# Design review: a nanobody against NADH dehydrogenase

NADH dehydrogenase target, possibly a single domain: MIDSYDFGEIVIDGRRYFRDLILFPERVESGWWRREGHNLSVEDLEEVLKEKPEILIVGTGYAGLMKVSKEVRDRVKALGIELIVQRTEEACRTYNNLIQSGRKVVAALHLTC

Starting nanobody (VHH): QVQLVESGGGMVQPGGSLRLSCAASGFTFSDDYMHWVRRAPGKGPEWVSTIDDDGSQTSYADSVEGRFTISRDNAKNTLYLQMNSLKPEDTALYYCAKEPGRGSSGALDYWGQGTQVTVSS

Predicted complex (target, then binder):
Amino acid sequence: MIDSYDFGEIVIDGRRYFRDLILFPERVESGWWRREGHNLSVEDLEEVLKEKPEILIVGTGYAGLMKVSKEVRDRVKALGIELIVQRTEEACRTYNNLIQSGRKVVAALHLTC
Amino acid sequence: QVQLVESGGGMVQPGGSLRLSCAASGFTFSDDYMHWVRRAPGKGPEWVSTIDDDGSQTSYADSVEGRFTISRDNAKNTLYLQMNSLKPEDTALYYCAKEPGRGSSGALDYWGQGTQVTVSS
């Protein structure tokens, strides 16, 4: 569960993180690295897609500046994964709501802008 | 080595204007996103504005939208913040920060020393 989020900082299960991250069902992967930091590509999501979640939430940053390409949207759709793209503050709320439903949710979160 | 040096702060009356500058050196300025972040007395850092690597996209916190303008001059390795219609709540130490545009995990890896802006009657 995400306890709080602000520009460049997120608290998850009482632990502070300062780098972009991915929330898998059983773990947090801090240091989520992207080749183009604000242009999300399919290559940046390879481990997420291997997890085969029911829902992928992408948090696009505090100001929503990370772009999600058409290629990403099409690939996720082709795999039958529901894609939710939101600014990271809202994405945190959506994540917390959805994990209570028992659905398999993965969240990929950009923490700065 | 990487240096970010803020300047242009000062004391101003409400409604006044200031222009902040951030001189950058020791890295390829045109490859990075740049931010203005401020810290008011007794508060944590507050994001103010961001500009992308070539200046084509800008974003602002709601509290400053319409009053502040971020810009950059990549030929001079300088970041700017034009602050108009200043209010007492804008009183803070203002920092520029850089974020890698390529090969990034979203960390702000360097900050300047800050320049003080004080808005009071």

The site consists mostly of loops. The binder's CDR3 runs along target residues R34 to G37, pairing backbone with backbone, and also reaches target R19, D20 and T112. In CDR1, Y33 rests against target H38. Binder H35, W47 and T50 together cover a patch made of target F7, Y62, A63 and C113, while binder Q57 hydrogen-bonds to target K67.

Residues are numbered sequentially along each chain, not by an antibody scheme. Nothing here is measured experimentally; both the structures and the effects on binding are computational predictions.

## Mutant 1: S104T

The calculation is indifferent to S104T in CDR3, so the starting design remains the running best. Threonine keeps serine's backbone hydrogen bond to target R34 and adds packing against target G37. The extra methyl group appears to fit without contributing much.

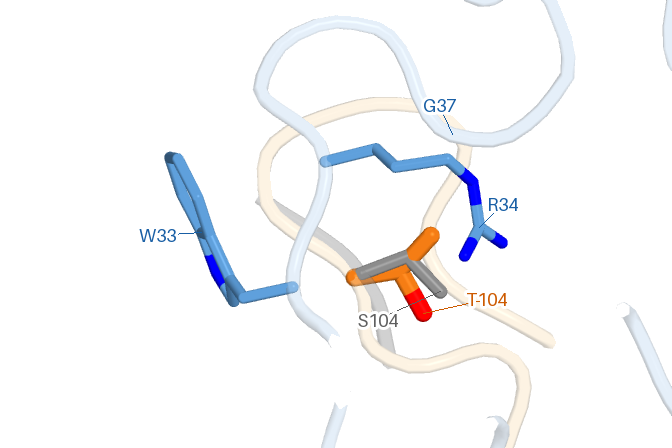
S104T beside target W33, R34 and G37, with the old side chain in gray, the new one in orange and target residues in blue. These views use one predicted model apiece and draw its polar contacts as dashes; the text counts only contacts that most of the models share.

## Mutant 2: S105R and L108R

The CDR3 pair S105R and L108R is disfavored by the calculation. In the running best, S105 hydrogen-bonds to target R19 and the backbone of D20, while L108 lies against target F7 and T112. The mutant cannot be placed reliably. One arginine would bring positive charge toward target R19 and the other would replace a hydrophobic contact, so either could be responsible.

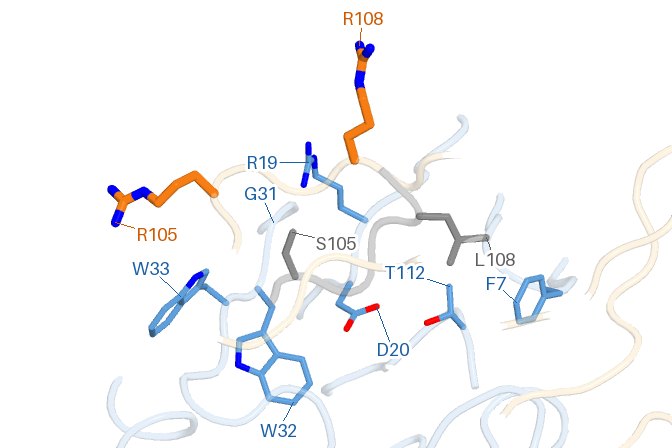
S105R and L108R laid onto the earlier design's pose, near target F7, R19, D20 and T112.

## Mutant 3: Y33R

The calculation disfavors Y33R in CDR1. Tyrosine packs against target H38, whereas the arginine mutant has no dependable pose. A flexible, charged chain may be a poor substitute for an aromatic ring next to this histidine.

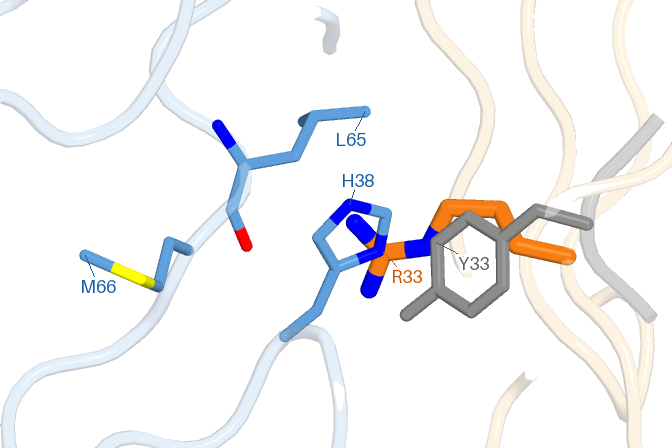
Y33R with target H38, L65 and M66.

## Mutant 4: S104R

S104R in CDR3 is disfavored and is not kept. Serine holds target R34 through the backbone, and with arginine the binding mode becomes uncertain. Since threonine is tolerated here, the likely difficulty is arginine's length, or its charge next to target R34.

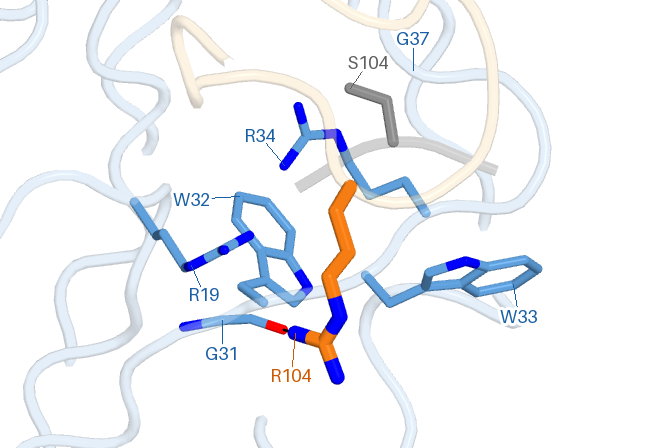
S104R among target R19, W33, R34 and their neighbors.

## Mutant 5: G103Y

G103Y in CDR3 is neither favored nor disfavored, and glycine stays. The glycine backbone hydrogen-bonds to target W33 and R35. Tyrosine keeps the R35 bond, exchanges the W33 bond for one to the backbone of target R34, and packs against W33 and R35. Binder S105 also gains contact with target W33, yet the added packing brings no net predicted benefit.

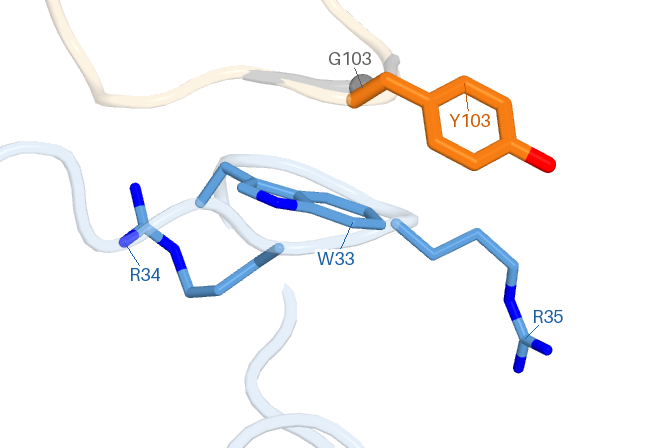
G103Y alongside target W33, R34 and R35.

## Mutant 6: Y33V

With Y33V in CDR1, the design is disfavored by the calculation. The ring that meets target H38 is removed, and no trustworthy pose emerges. Valine is hydrophobic but short, so this result and Y33R together suggest that the position needs the reach or flat face of a ring.

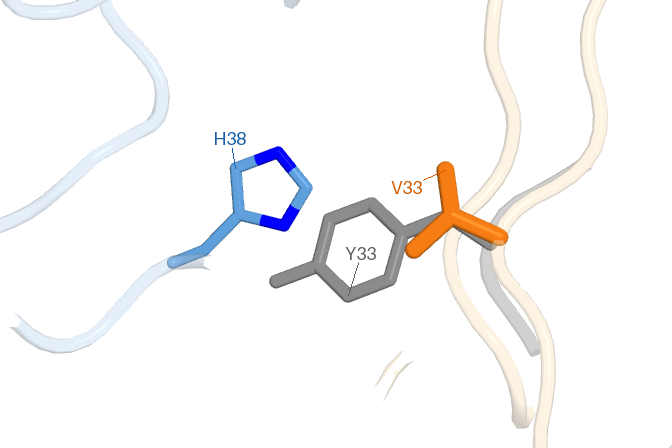
Y33V next to target H38.

## Mutant 7: S105T

S105T in CDR3 is favored by the calculation and becomes the running best. Threonine retains the backbone bond to target D20 and the contact with target G31. Serine's hydrogen bond to target R19 gives way in this model to packing against R19 and target W33. Nearby, binder G103 gains a backbone bond to target R34, while binder A107 loses contact with R19.

The added methyl group plausibly fills a small space between target side chains, and threonine's branching may also steady the loop.

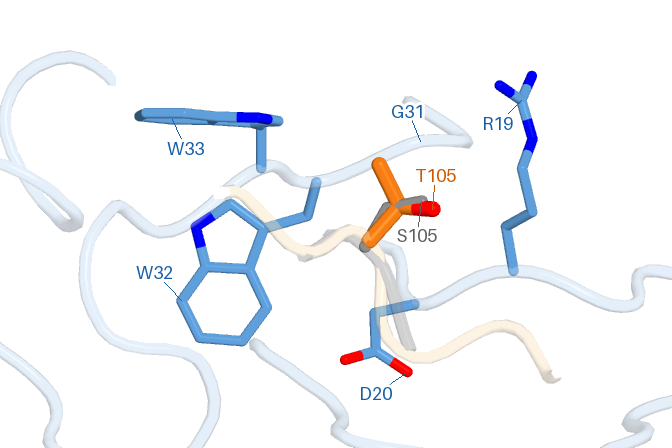
S105T surrounded by target R19, D20, G31, W32 and W33.

## Mutant 8: G103D and T105I

Combining G103D with T105I in CDR3 is disfavored relative to the S105T design. The pose shifts: D103 has no lasting contact where glycine bonds to the target's W33 to R35 stretch, and I105 only grazes target R19. Backbone bonds from binder G101, S104 and G106 to target G37, R34 and T112, respectively, also disappear.

New contacts, including binder E99 with target H38 and binder R102 with target W33, evidently do not compensate. The loop seems to slip out of register, but the two mutations cannot be judged separately.

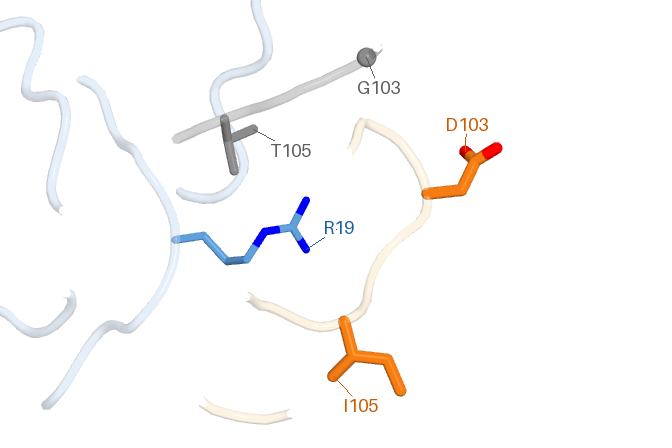
T105I and G103D with target R19, the old binder laid onto the new pose.

## Mutant 9: G106R

The calculation strongly disfavors G106R in CDR3. Glycine hydrogen-bonds through its backbone to target T112, and the mutant has no reliable placement. That close approach may leave no room for a side chain, particularly a long, positive one near target R19 and R34.

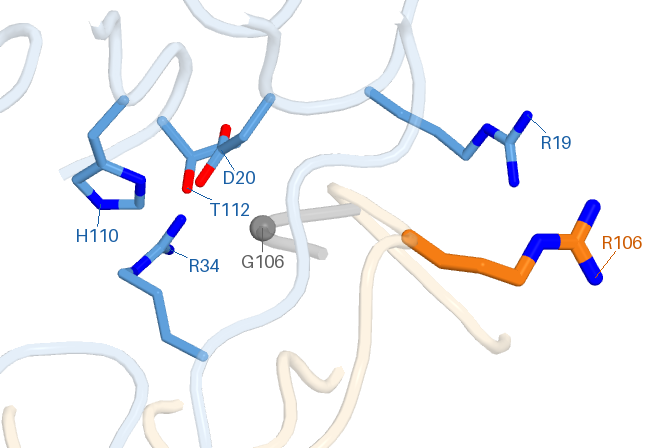
G106R laid onto the earlier design's pose, with target R19, D20, R34, H110 and T112.

## Mutant 10: Y33A and G106A

Together, Y33A in CDR1 and G106A in CDR3 are strongly disfavored. The pair removes the ring against target H38 and adds a methyl group where the binder backbone meets target T112, leaving the pose undetermined. Other substitutions at each position are unfavorable alone, so both may contribute. This mutant does not show whether alanine at 106 would be tolerated by itself.

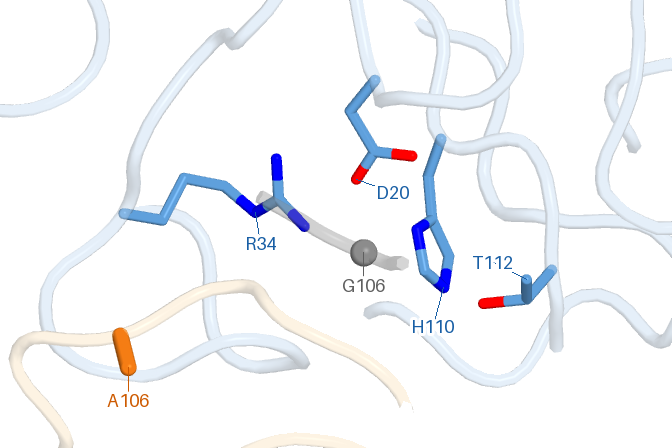
G106A laid onto the earlier design's pose, near target D20, R34, H110 and T112.

## Mutant 11: G103L

G103L in CDR3 is disfavored by a wide margin. In the running best, the glycine backbone bonds to target W33, R34 and R35, while the leucine mutant yields no convincing complex. Bulk alone is not an adequate explanation, because tyrosine is tolerated here, although in a design that has serine at 105. Side-chain shape or the nearby threonine could matter, but the contacts do not settle it.

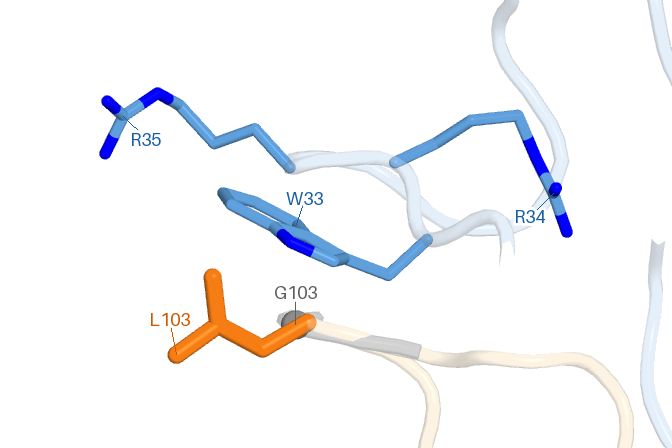
G103L beside target W33, R34 and R35.

## Mutant 12: E99N

Near the start of CDR3, E99N is disfavored by the calculation. Glutamate hydrogen-bonds to target T112, whereas asparagine only brushes T112 and target H38. Binder G101 and G103 lose backbone bonds to target G37 and R34, respectively. Binder H35 also leaves target F7, while binder T50 picks up target L65. The shorter side chain probably cannot reach far enough to anchor this end of the loop.

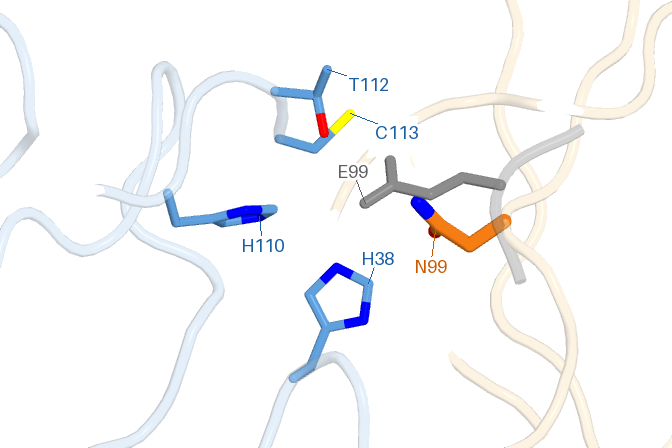
E99N facing target H38, H110, T112 and C113.

## Mutant 13: E99Y

The calculation favors E99Y, which joins S105T in the running best. Like glutamate, tyrosine hydrogen-bonds to target T112, but it also bonds to the backbone of target C113 and packs against target H38 and T112. Further along CDR3, A107 regains contact with target R19, and D109 forms a salt bridge to it. Binder T50 moves from target C113 to L65.

As with asparagine, binder H35 loses target F7 and binder G101 loses target G37, so those losses do not distinguish the outcomes. The likelier difference is that tyrosine spans the gap, supplying a ring for packing and a hydroxyl at its tip.

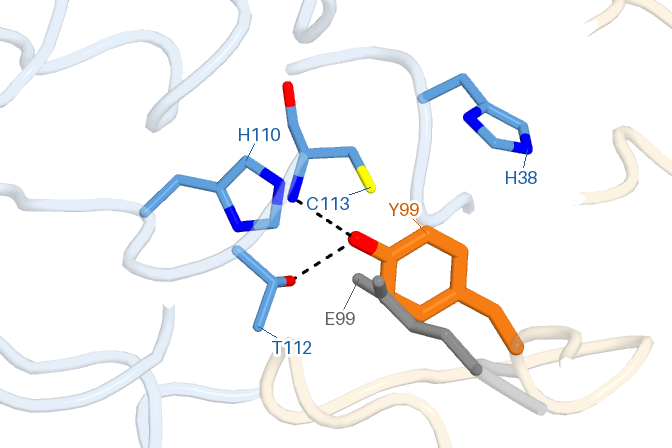
E99Y facing target H38, H110, T112 and C113.

## Mutant 14: G106K

G106K in CDR3 is heavily disfavored against the new running best. The backbone bond to target T112 is lost, and lysine makes only glancing contact with target R19 in a shifted pose. Binder Y99 gives up its hydrogen bonds to target T112 and C113 while gaining packing on target W33 and G37, and binder G103 loses its bond to target R35. As with G106R, the inference is that a large side chain here pushes the loop out of its seat.

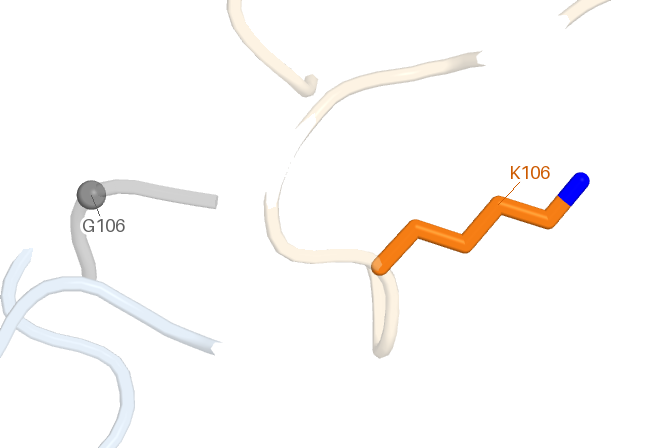
G106K with the old binder laid onto the new pose and no target residue close enough to draw.

## Mutant 15: R102L and D109Y

Pairing R102L with D109Y in CDR3 is strongly disfavored. R102, which starts out in a salt bridge with target E36, lies against the like-charged target R35 in the running best. Leucine might relieve that repulsion, but D109Y removes the charge that pairs with target R19. Losing that salt bridge is a plausible cost, though without a credible pose or single mutants the cause stays open.

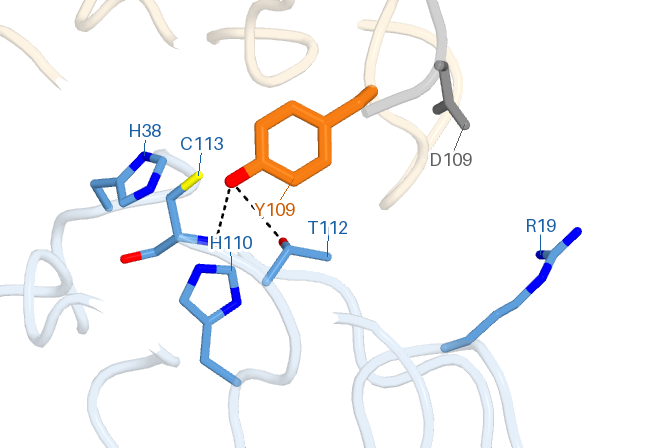
D109Y with target R19, H38, H110, T112 and C113.

## Mutant 16: D52S and G101S

D52S in CDR2 and G101S in CDR3 are jointly favored by the calculation, and both enter the running best. Neither position touches the target consistently before or after, so the contacts do not explain the gain. Removing a charge or reducing loop flexibility could help indirectly, but neither mutation can be credited alone.

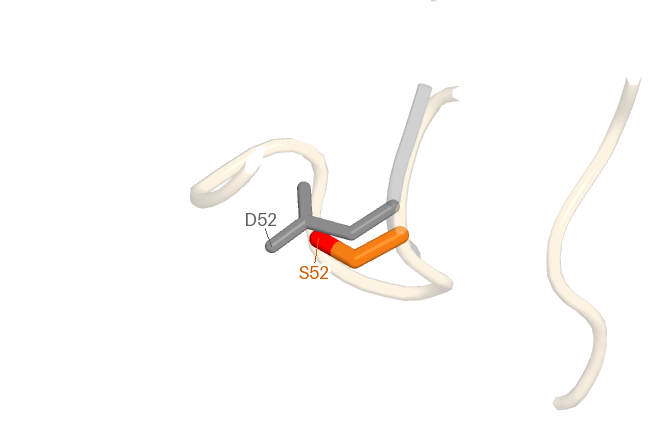
D52S, with no target residue near enough to be shown.

## Mutant 17: Y33W and T105S

Y33W in CDR1 with the CDR3 reversion T105S comes out about level, leaving the running best unchanged. The binder's new tryptophan keeps contact with target H38 and extends to target L65. Serine at 105 loses threonine's packing on target W33, although both residues hydrogen-bond to target R19 in this background.

Binder Y99 trades its hydrogen bonds to target T112 and C113 for packing on target G37 and C113, and binder S101 gains a backbone bond to G37. A gain from tryptophan might offset a loss from serine, but the pair does not establish that.

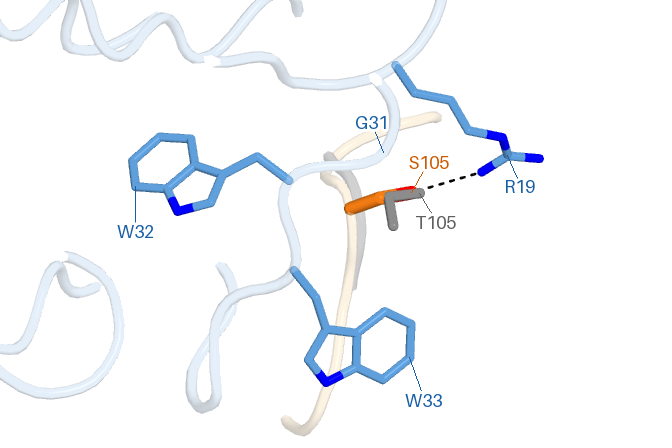
T105S near target R19, G31, W32 and W33.

## The final design

The best design overall is mutant 16, which carries D52S, E99Y, G101S and S105T. The calculation strongly favors it over the starting nanobody, and its interface is predicted with confidence.

Final sequence: QVQLVESGGGMVQPGGSLRLSCAASGFTFSDDYMHWVRRAPGKGPEWVSTISDDGSQTSYADSVEGRFTISRDNAKNTLYLQMNSLKPEDTALYYCAKYPSRGSTGALDYWGQGTQVTVSS

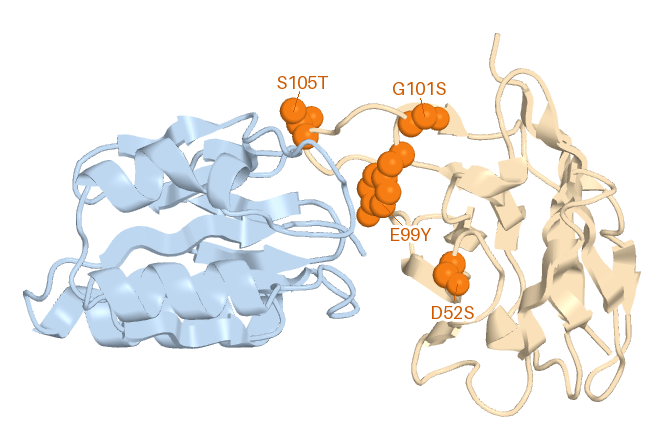
The whole final complex, with the target in pale blue, the binder in pale orange and side chains that differ from the start as orange spheres.

## What this target wants from a binder

The predictions favor a closely seated CDR3, with the backbone of binder residues 103 to 106 bonded to target R35, R34, D20 and T112, in that order. At binder position 99 they prefer tyrosine, which in the final model packs against target H38, H110 and T112 and hydrogen-bonds to T112 and C113. At 105 they prefer threonine, a small, polar side chain that fits among target R19, G31 and W33. The serines at binder positions 52 and 101 are supported only as a pair.

The results also point to keeping glycine at binder position 106, a small residue at 104, and an aromatic ring at 33 against target H38. Binder D109 pairs with target R19, although it is never changed alone. Binder W47 covers target F7, Y62, A63 and C113, with further contacts from binder H35, V37, T50, Q57 and S59, all of which remain untested.

The calculation disfavors arginine at binder positions 33, 104 and 106, and at 105 and 108 together. It also argues against lysine at 106, valine at 33, asparagine at 99 and leucine at 103. Extra packing at 103 or 104 brings no predicted gain, so the changes most consistent with these predictions add side-chain contacts at 99 and 105 while preserving the backbone pairing at the center of the loop.